# Side-chain changes at an antibody interface with a DUF2470 domain-containing protein

The target was a DUF2470 domain-containing protein from Prochlorococcaceae, or possibly one domain of it: MSADPLTAAVSERICKHMNDDHADAVLSYARHYGGIQQADQARMLAIHPDAMELEVDGATIRVPFDHTLGDSEDAHRTLVAMLRALPGPA

The starting binder was an antibody Fv: VH: QVQLVQSGAEVKKPGSSVKVSCKASGGTSSSSNDIWVRQAPGQGLEWMGRIRASNGKTNYAQKFQGRVTITADKSTTTAYMELSSLRSEDTAVYYCARRVRDNALQVTRDWGQGTLVTVSS VL: DIQMTQSPSTLSASVGDRVTITCRASQSIFFLLAWYQQKPGKAPKLLIYKADELESGVPSRFSGSGSGTEFTLTISSLQPDDFATYYCQQLYYHPYTFGQGTKLEIK

Computed backbone of the complex, before any changes:
Amino acid sequence: MSADPLTAAVSERICKHMNDDHADAVLSYARHYGGIQQADQARMLAIHPDAMELEVDGATIRVPFDHTLGDSEDAHRTLVAMLRALPGPA
Amino acid sequence: QVQLVQSGAEVKKPGSSVKVSCKASGGTSSSSNDIWVRQAPGQGLEWMGRIRASNGKTNYAQKFQGRVTITADKSTTTAYMELSSLRSEDTAVYYCARRVRDNALQVTRDWGQGTLVTVSS
Amino acid sequence: DIQMTQSPSTLSASVGDRVTITCRASQSIFFLLAWYQQKPGKAPKLLIYKADELESGVPSRFSGSGSGTEFTLTISSLQPDDFATYYCQQLYYHPYTFGQGTKLEIK
């Protein structure tokens, strides 16, 4: 399993995966970590070492990570950890 | 909580197509993913594809790419799976399934009753 | 595609036994794994999600563990109702493949 630097191409690949496979997680990130509890739609636009950019109901927001991402493997681990940390159903 | 009701059993000839419907009722169904899984007699479960109702985005297993079309009608809360160019190997029970909206995970909690499709010459 | 390999394919056990079923992924799926129970003629029933979280209404004798590429389903004290076929499924990346199944039979 190789780790790639977080280039624009790697960012696009990660965003495609998240939007294709984990769109509900992306919405939950916008609601919980982005603080937009009423969000209806969200997409991941980019992932940077310090934050992800989300499009939420037509507006762009930035959700910082709790550390600087080192590579693509760290990005995957971090996004999955953020998913696991979400509160259960209310 | 959510009830998924599928269309009835079908007998088809090789080379034809089948379209199975799956209507959801009860519970919360907005923004859900409709998932299709099949099971040949005596065999395991096989994931076929899904559609995200909110935007119509589909993903299909490579084995079915080009032969399967999954669609959804949000106004009737009904999803459809169409499989074309049927072969005897496509004889199976076809299930629709859905995850619960309140769970941020893509797990399959609610299952339809299954639709037997028999392909025989 | 991520291949999911279950073992054993068939397991014979007696009421009261502790049984363990293993599922291996061809690449890391982190914790994104579910376990299902299926009885003949019935749709699968969700038992475990997030690798180790018990679905509501599922008896506490069922438990799951693992992360990465190796996962287990454990039934601590087998009951008559538990004789069924069990499947794991990865939910990390499409296609969301299932394991081949483990048939749990009465000894």

The site had an acidic part, around target D20, D21 and D24 and their neighbors H17 and H22, and a helical face carrying target E73, H76, R77, V80, L83 and R84. The antibody's heavy chain (HC) mainly engaged the acidic part, while its light chain (LC) spanned both. Antibody residues are marked HC or LC, and numbering is sequential along each chain. All structures and outcomes described here were computed, and remain predictions that no measurement has verified.

## The acidic patch and the light-chain aromatics

In trial 1, HC R99→K + LC Y96→D was computed to be favorable. HC R99 had formed a salt bridge with target D24, and LC Y96 had rested against target D21 and hydrogen-bonded to it. Neither replacement held a lasting contact. HC Q106 moved its hydrogen bond from the target D21 backbone to D24, while LC F30 reached target E73 and LC L32 reached target V80. These exchanges did not clearly explain the gain. Both mutations entered the parent sequence, the best design so far, on which each new trial was built.

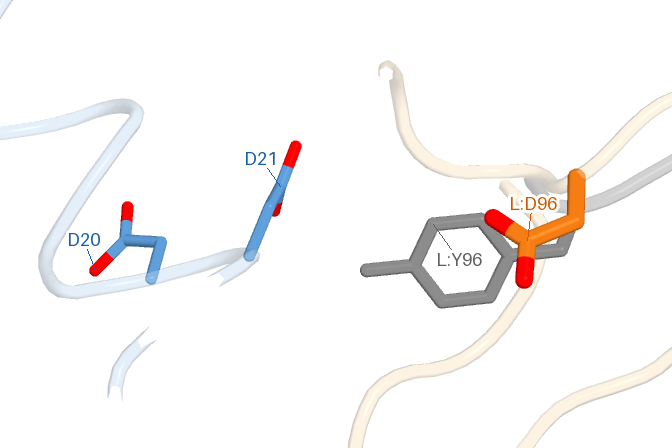
LC Y96→D beside target D20 and D21, with the old side chain gray, the new one orange and target residues blue. Only one of the repeated predictions is pictured each time, with dashes for its possible hydrogen bonds; a bond that most other predictions lack is treated as absent in the text.

Trial 2, LC F31→V + LC Y92→W + LC H94→S, gave a far poorer predicted binder and was discarded. LC V31 kept the phenylalanine's contact with target R84 but lost V80. LC S94 retained a backbone hydrogen bond to target D21 without the histidine's packing, and LC W92 traded packing against target H76 for M18. This trial alone could not apportion the loss among the mutations.

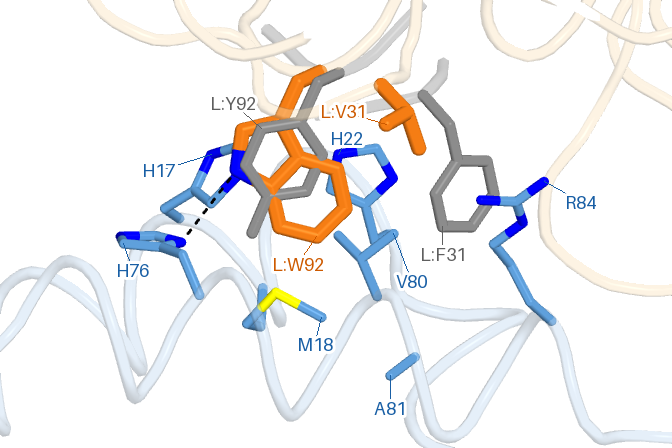
LC Y92→W and LC F31→V among target H17, M18, H22, H76, V80 and R84.

With LC Y93→K in trial 3, computed binding went down sharply. The tyrosine had lain against target H17, whereas the lysine only grazed H17 and D21, forming no salt bridge despite its charge. The antibody also shifted, and LC F30 lost target E73 and H76. The cost may have come from this wider rearrangement, and the tyrosine stayed.

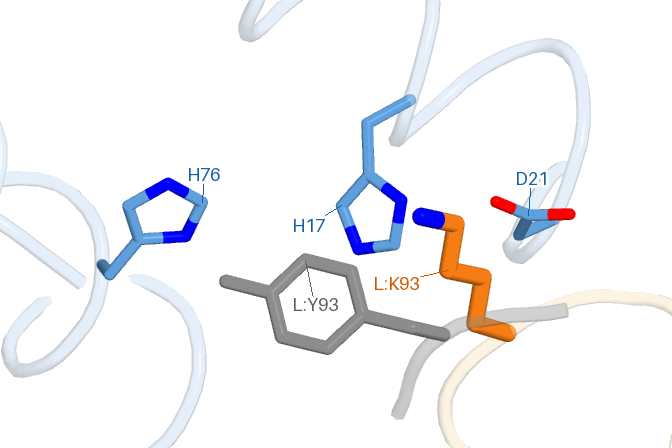
LC Y93→K near target H17, D21 and H76.

Trial 4 tested LC F31→V alone, which was predicted to weaken binding and was not kept. The valine again touched target R84 but missed V80. LC F30 also lost target V80, and LC K50 lost its backbone hydrogen bond to target R84. A short, branched side chain probably could not cover the stretch of helix spanned by the ring.

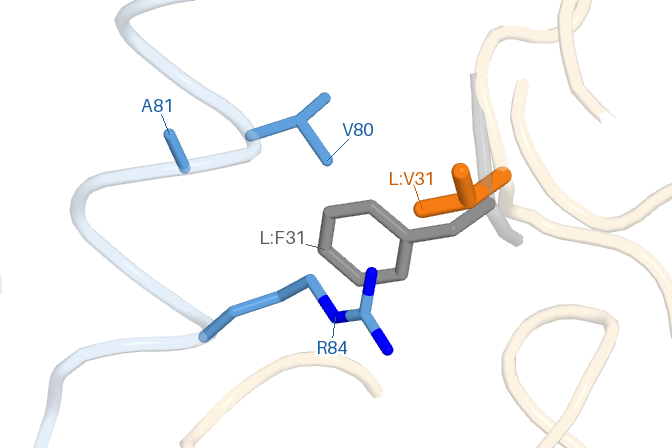
LC F31→V beside target V80, A81 and R84.

In trial 5, LC F30→Y + LC Y92→W + LC D96→F was predicted to strengthen binding. LC Y30 kept a ring against target H76, R77 and V80. LC W92 lost the tyrosine's hydrogen bond to target H76 but laid a larger ring against the same target residues, H17, H22, H76 and V80. LC F96 only brushed target D21, although removing a negative charge beside that aspartate may have relieved repulsion. Elsewhere, HC K99 gained a salt bridge with target D24, and LC F31 regained target L83. The mutations joined the parent sequence together, with none individually credited.

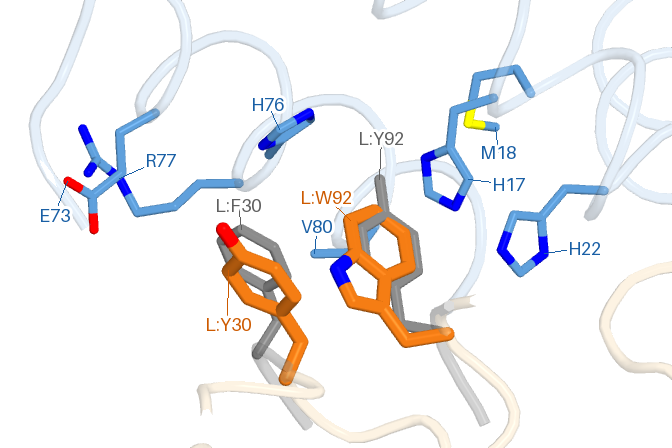
LC Y92→W and LC F30→Y among target H17, H22, E73, H76, R77 and V80.

## The helical face around target V80

Trial 6, HC N103→I + LC Y30→I, was computed to be strongly unfavorable. HC I103 exchanged a backbone hydrogen bond to target S28 for nonpolar contact with target P89. LC I30 still met target H76 and V80 but no longer reached R77. Either loss could have mattered, and neither mutation was retained.

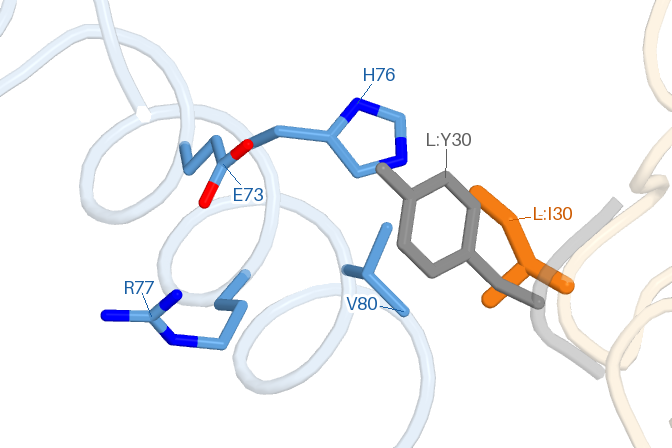
LC Y30→I facing target E73, H76, R77 and V80.

In trial 7, LC F31→M + LC L32→F + LC K50→Y was predicted to be very harmful. LC F32 added target H22 and L83 to the leucine's contact with V80, but LC M31 gave up target V80 and L83, keeping only R84. LC Y50 leaned on target L83 and R84 in place of the earlier backbone hydrogen bond to R84. New rings nearby apparently did not compensate for what was lost, and the set was dropped.

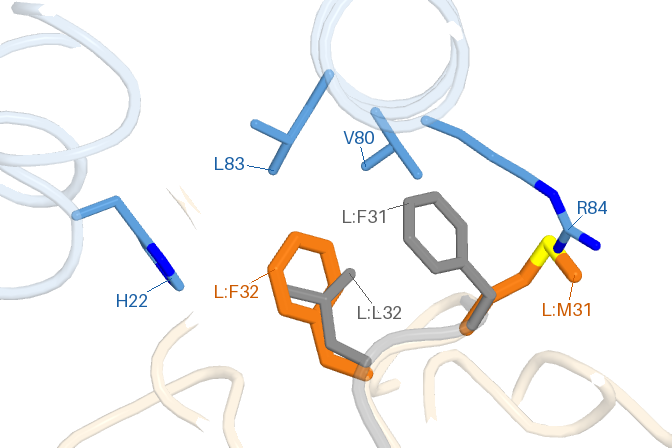
LC L32→F and LC F31→M with target H22, V80, L83 and R84.

LC Y30→L, in trial 8, made a poorer predicted binder. Like the tyrosine, the leucine touched target H76, R77 and V80, so its own contacts did not explain the result, although neighboring LC F31 lost target L83. A flat ring may have fitted this surface better than a branched aliphatic group. The parent sequence kept its tyrosine.

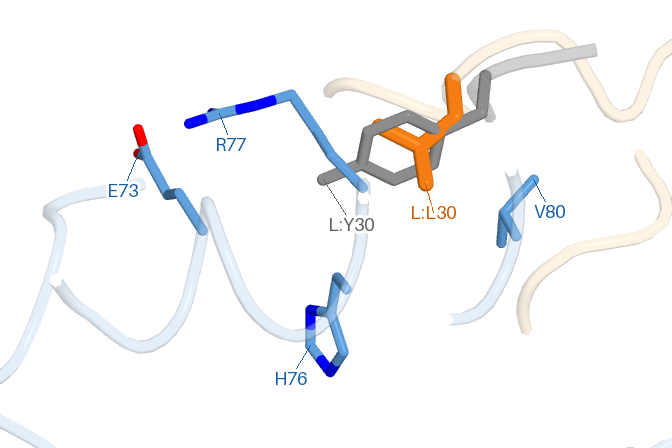
LC Y30→L alongside target E73, H76, R77 and V80.

Trial 9 introduced LC Y30→E + LC F96→Y, and computed binding fell steeply. LC E30 hydrogen-bonded to target H76 but lost contact with R77 instead of pairing with it. LC Y96 gained a hydrogen bond to the target D21 backbone, while HC R50 lost its bond to the target D20 backbone. Placing a carboxylate against nonpolar target V80 may have been costly, though that effect was not isolated. Both mutations were rejected.

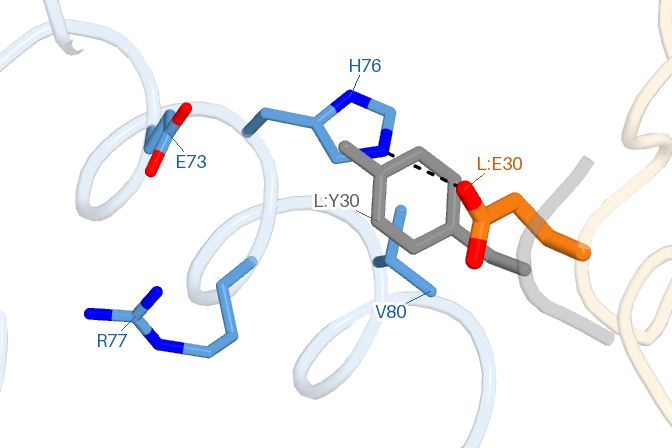
LC Y30→E near target E73, H76, R77 and V80.

In trial 10, LC W92→L was predicted to be harmful. The tryptophan had nestled among target H17, H22, H76 and V80, whereas the leucine kept only a backbone hydrogen bond to H22. A broad ring seemed necessary to bridge the two parts of the site. A new salt bridge between HC D102 and target R31 did not offset the loss, and the tryptophan remained.

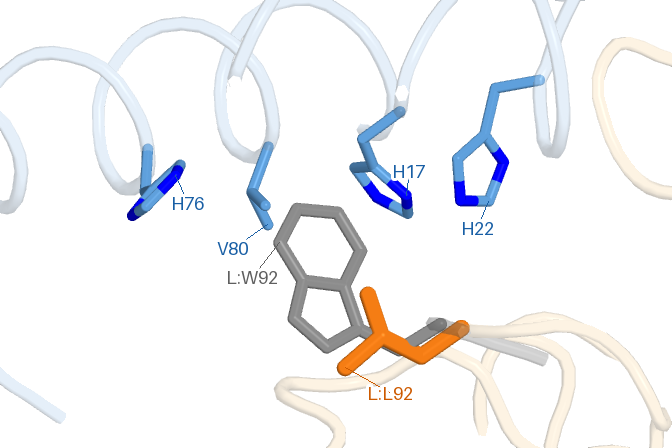
LC W92→L among target H17, H22, H76 and V80.

## The CDR3 loops and their neighbors

Trial 11, HC A104→V + LC Y93→F, left computed binding about unchanged. HC V104 settled against target A25, L83 and L86, where the alanine had only skimmed A25 and L83. LC F93 preserved the contact with target H17. Unless opposing effects cancelled, neither the added bulk nor the lost hydroxyl mattered much. The pair was not carried forward.

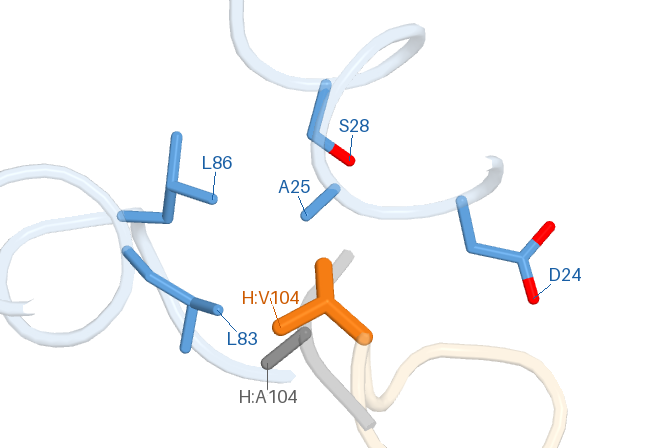
HC A104→V beside target D24, A25, S28, L83 and L86.

In trial 12, LC Y93→E was predicted to be harmless, though without benefit, and was not adopted. The glutamate gave up the contact with target H17 and sat near the like charge of target D21, while LC H94 lost its backbone hydrogen bond to that aspartate. LC Y30 gained target E73. The contacts did not explain why glutamate was tolerated where lysine had not been.

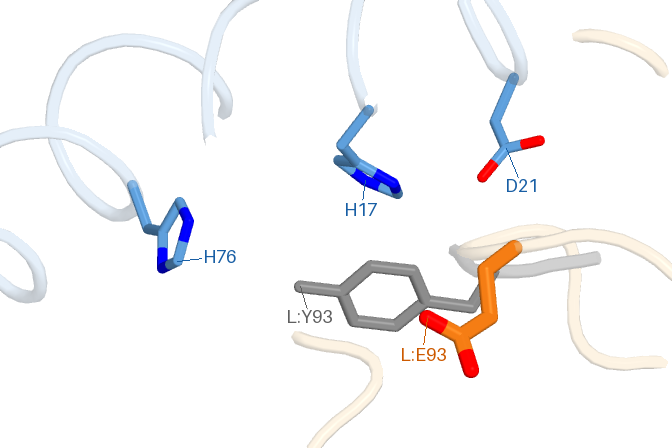
LC Y93→E with target H17, D21 and H76.

HC A104→V + LC L32→Q, in trial 13, was predicted to weaken binding greatly and was discarded. HC V104 met target L83 and L86, and LC Q32 still touched target V80, but LC F31 lost target L83 and LC W92 lost target H76. Since the valine had been tolerated in trial 11, the polar amide against target V80 was the likelier cause, although it was not tested alone.

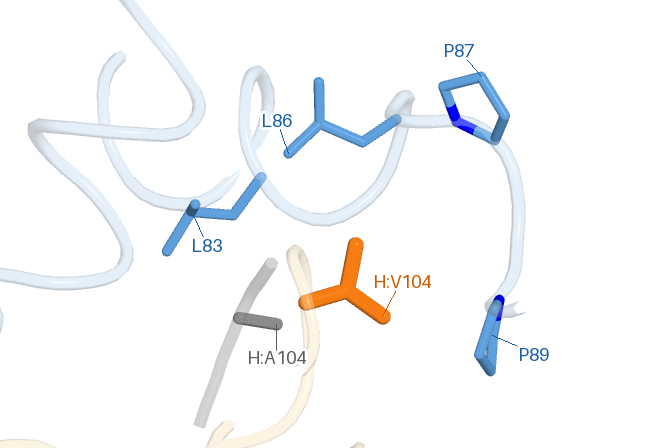
HC A104→V near target L83, L86, P87 and P89.

Trial 14 combined HC N59→R + LC F31→N + LC Y93→H and yielded a much poorer predicted binder. HC R59 turned a marginal contact with target D21 into a salt bridge, and LC H93 hydrogen-bonded to the same aspartate while staying against target H17. LC N31, however, scarcely reached target V80 and R84 and lost L83. The missing nonpolar cover plausibly outweighed the polar gains, in keeping with trial 4. The parent sequence was unchanged.

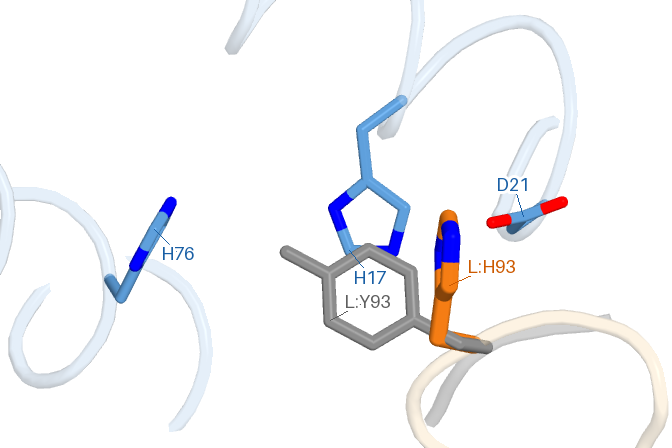
LC Y93→H beside target H17, D21 and H76.

In trial 15, LC H94→S was predicted to be helpful and entered the parent sequence. The serine gave up the histidine's packing against target D21 but kept both backbone and side-chain hydrogen bonding to it. LC F96 now closed against that aspartate, suggesting that the smaller residue made room for the ring. Like LC Y92→W, this mutation had been part of the unfavorable trial 2, showing how a combination could conceal a useful change.

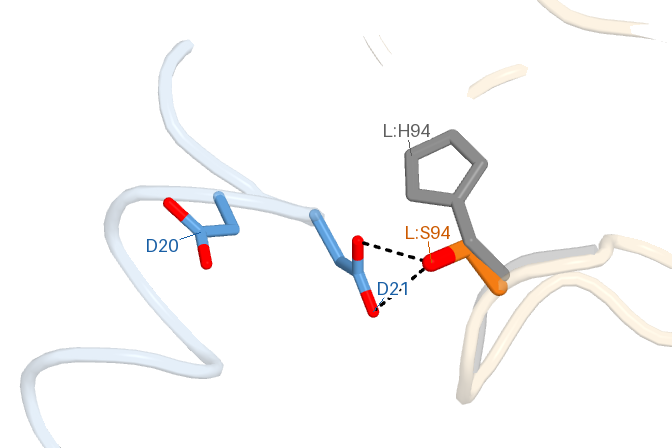
LC H94→S next to target D20 and D21.

HC Q106→N, in trial 16, was computed to be roughly neutral and was not kept. The glutamine had made only glancing contact with target D21, whereas the shorter asparagine hydrogen-bonded to the D21 backbone and to target H22. These bonds may merely have repaid the cost of removing the polar groups from water.

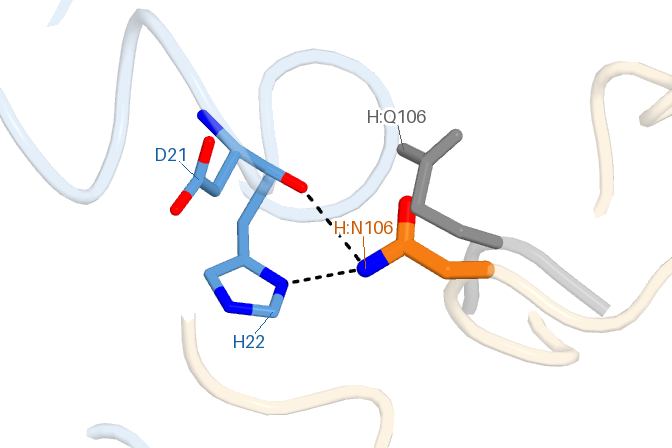
HC Q106→N near target D21 and H22.

## CDR-L1 beside target L83 and R84

With LC F31→P in trial 17, computed binding went down, and the phenylalanine was retained. The proline touched target V80 and R84 but fell short of L83, and LC F96 lost its contact with target D21. As with valine, reduced reach was a likely cause, and proline's constraint on the loop backbone may have contributed.

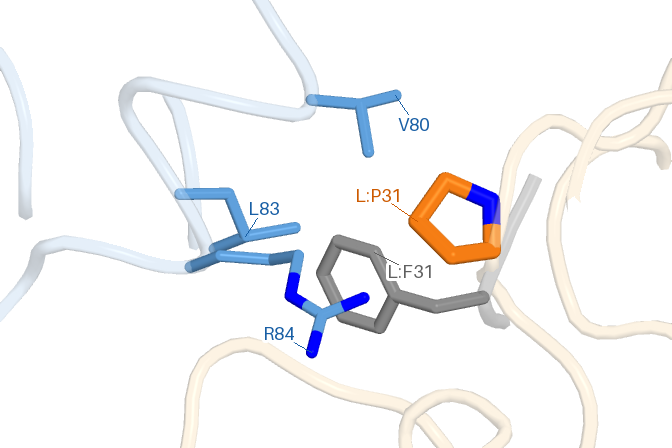
LC F31→P facing target V80, L83 and R84.

## The interface as a whole

The best design came from trial 15 and was a far better predicted binder than the start. It differed by HC R99→K + LC F30→Y + LC Y92→W + LC H94→S + LC Y96→F, and its interface was modelled with confidence.

Its sequence was: VH: QVQLVQSGAEVKKPGSSVKVSCKASGGTSSSSNDIWVRQAPGQGLEWMGRIRASNGKTNYAQKFQGRVTITADKSTTTAYMELSSLRSEDTAVYYCARKVRDNALQVTRDWGQGTLVTVSS VL: DIQMTQSPSTLSASVGDRVTITCRASQSIYFLLAWYQQKPGKAPKLLIYKADELESGVPSRFSGSGSGTEFTLTISSLQPDDFATYYCQQLWYSPFTFGQGTKLEIK

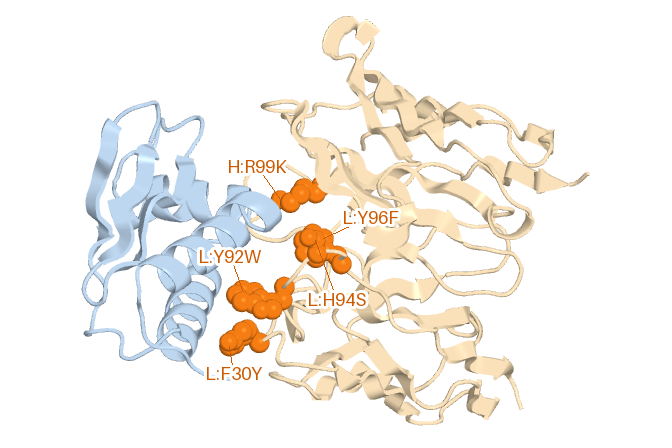
The final complex, with the target pale blue, the binder pale orange and side chains that differ from the start as orange spheres.

On the helical face, the predictions favored aromatic cover around target V80: tyrosine at LC 30 against target H76 and R77, phenylalanine at LC 31 reaching target L83 and R84, and tryptophan at LC 92 bridging to target H17 and H22. Leucine appeared to suit LC 32, although its replacements were tested only in combinations.

At the acidic patch, they favored a design with basic residues and hydrogen-bond donors. HC R50, R52 and K57, which were never varied, held target N19 and D20, and HC K99 paired with target D24. Target D21 was best served by a small polar residue at LC 94 beside an uncharged ring at LC 96.

The predictions argued against aliphatic replacements for the rings at LC 30, 31 and 92, against lysine at LC 93 and, less certainly, against carboxylates or amides facing target V80. Added hydrogen bonds or salt bridges did not rescue computed binding in any design that gave up one of those rings.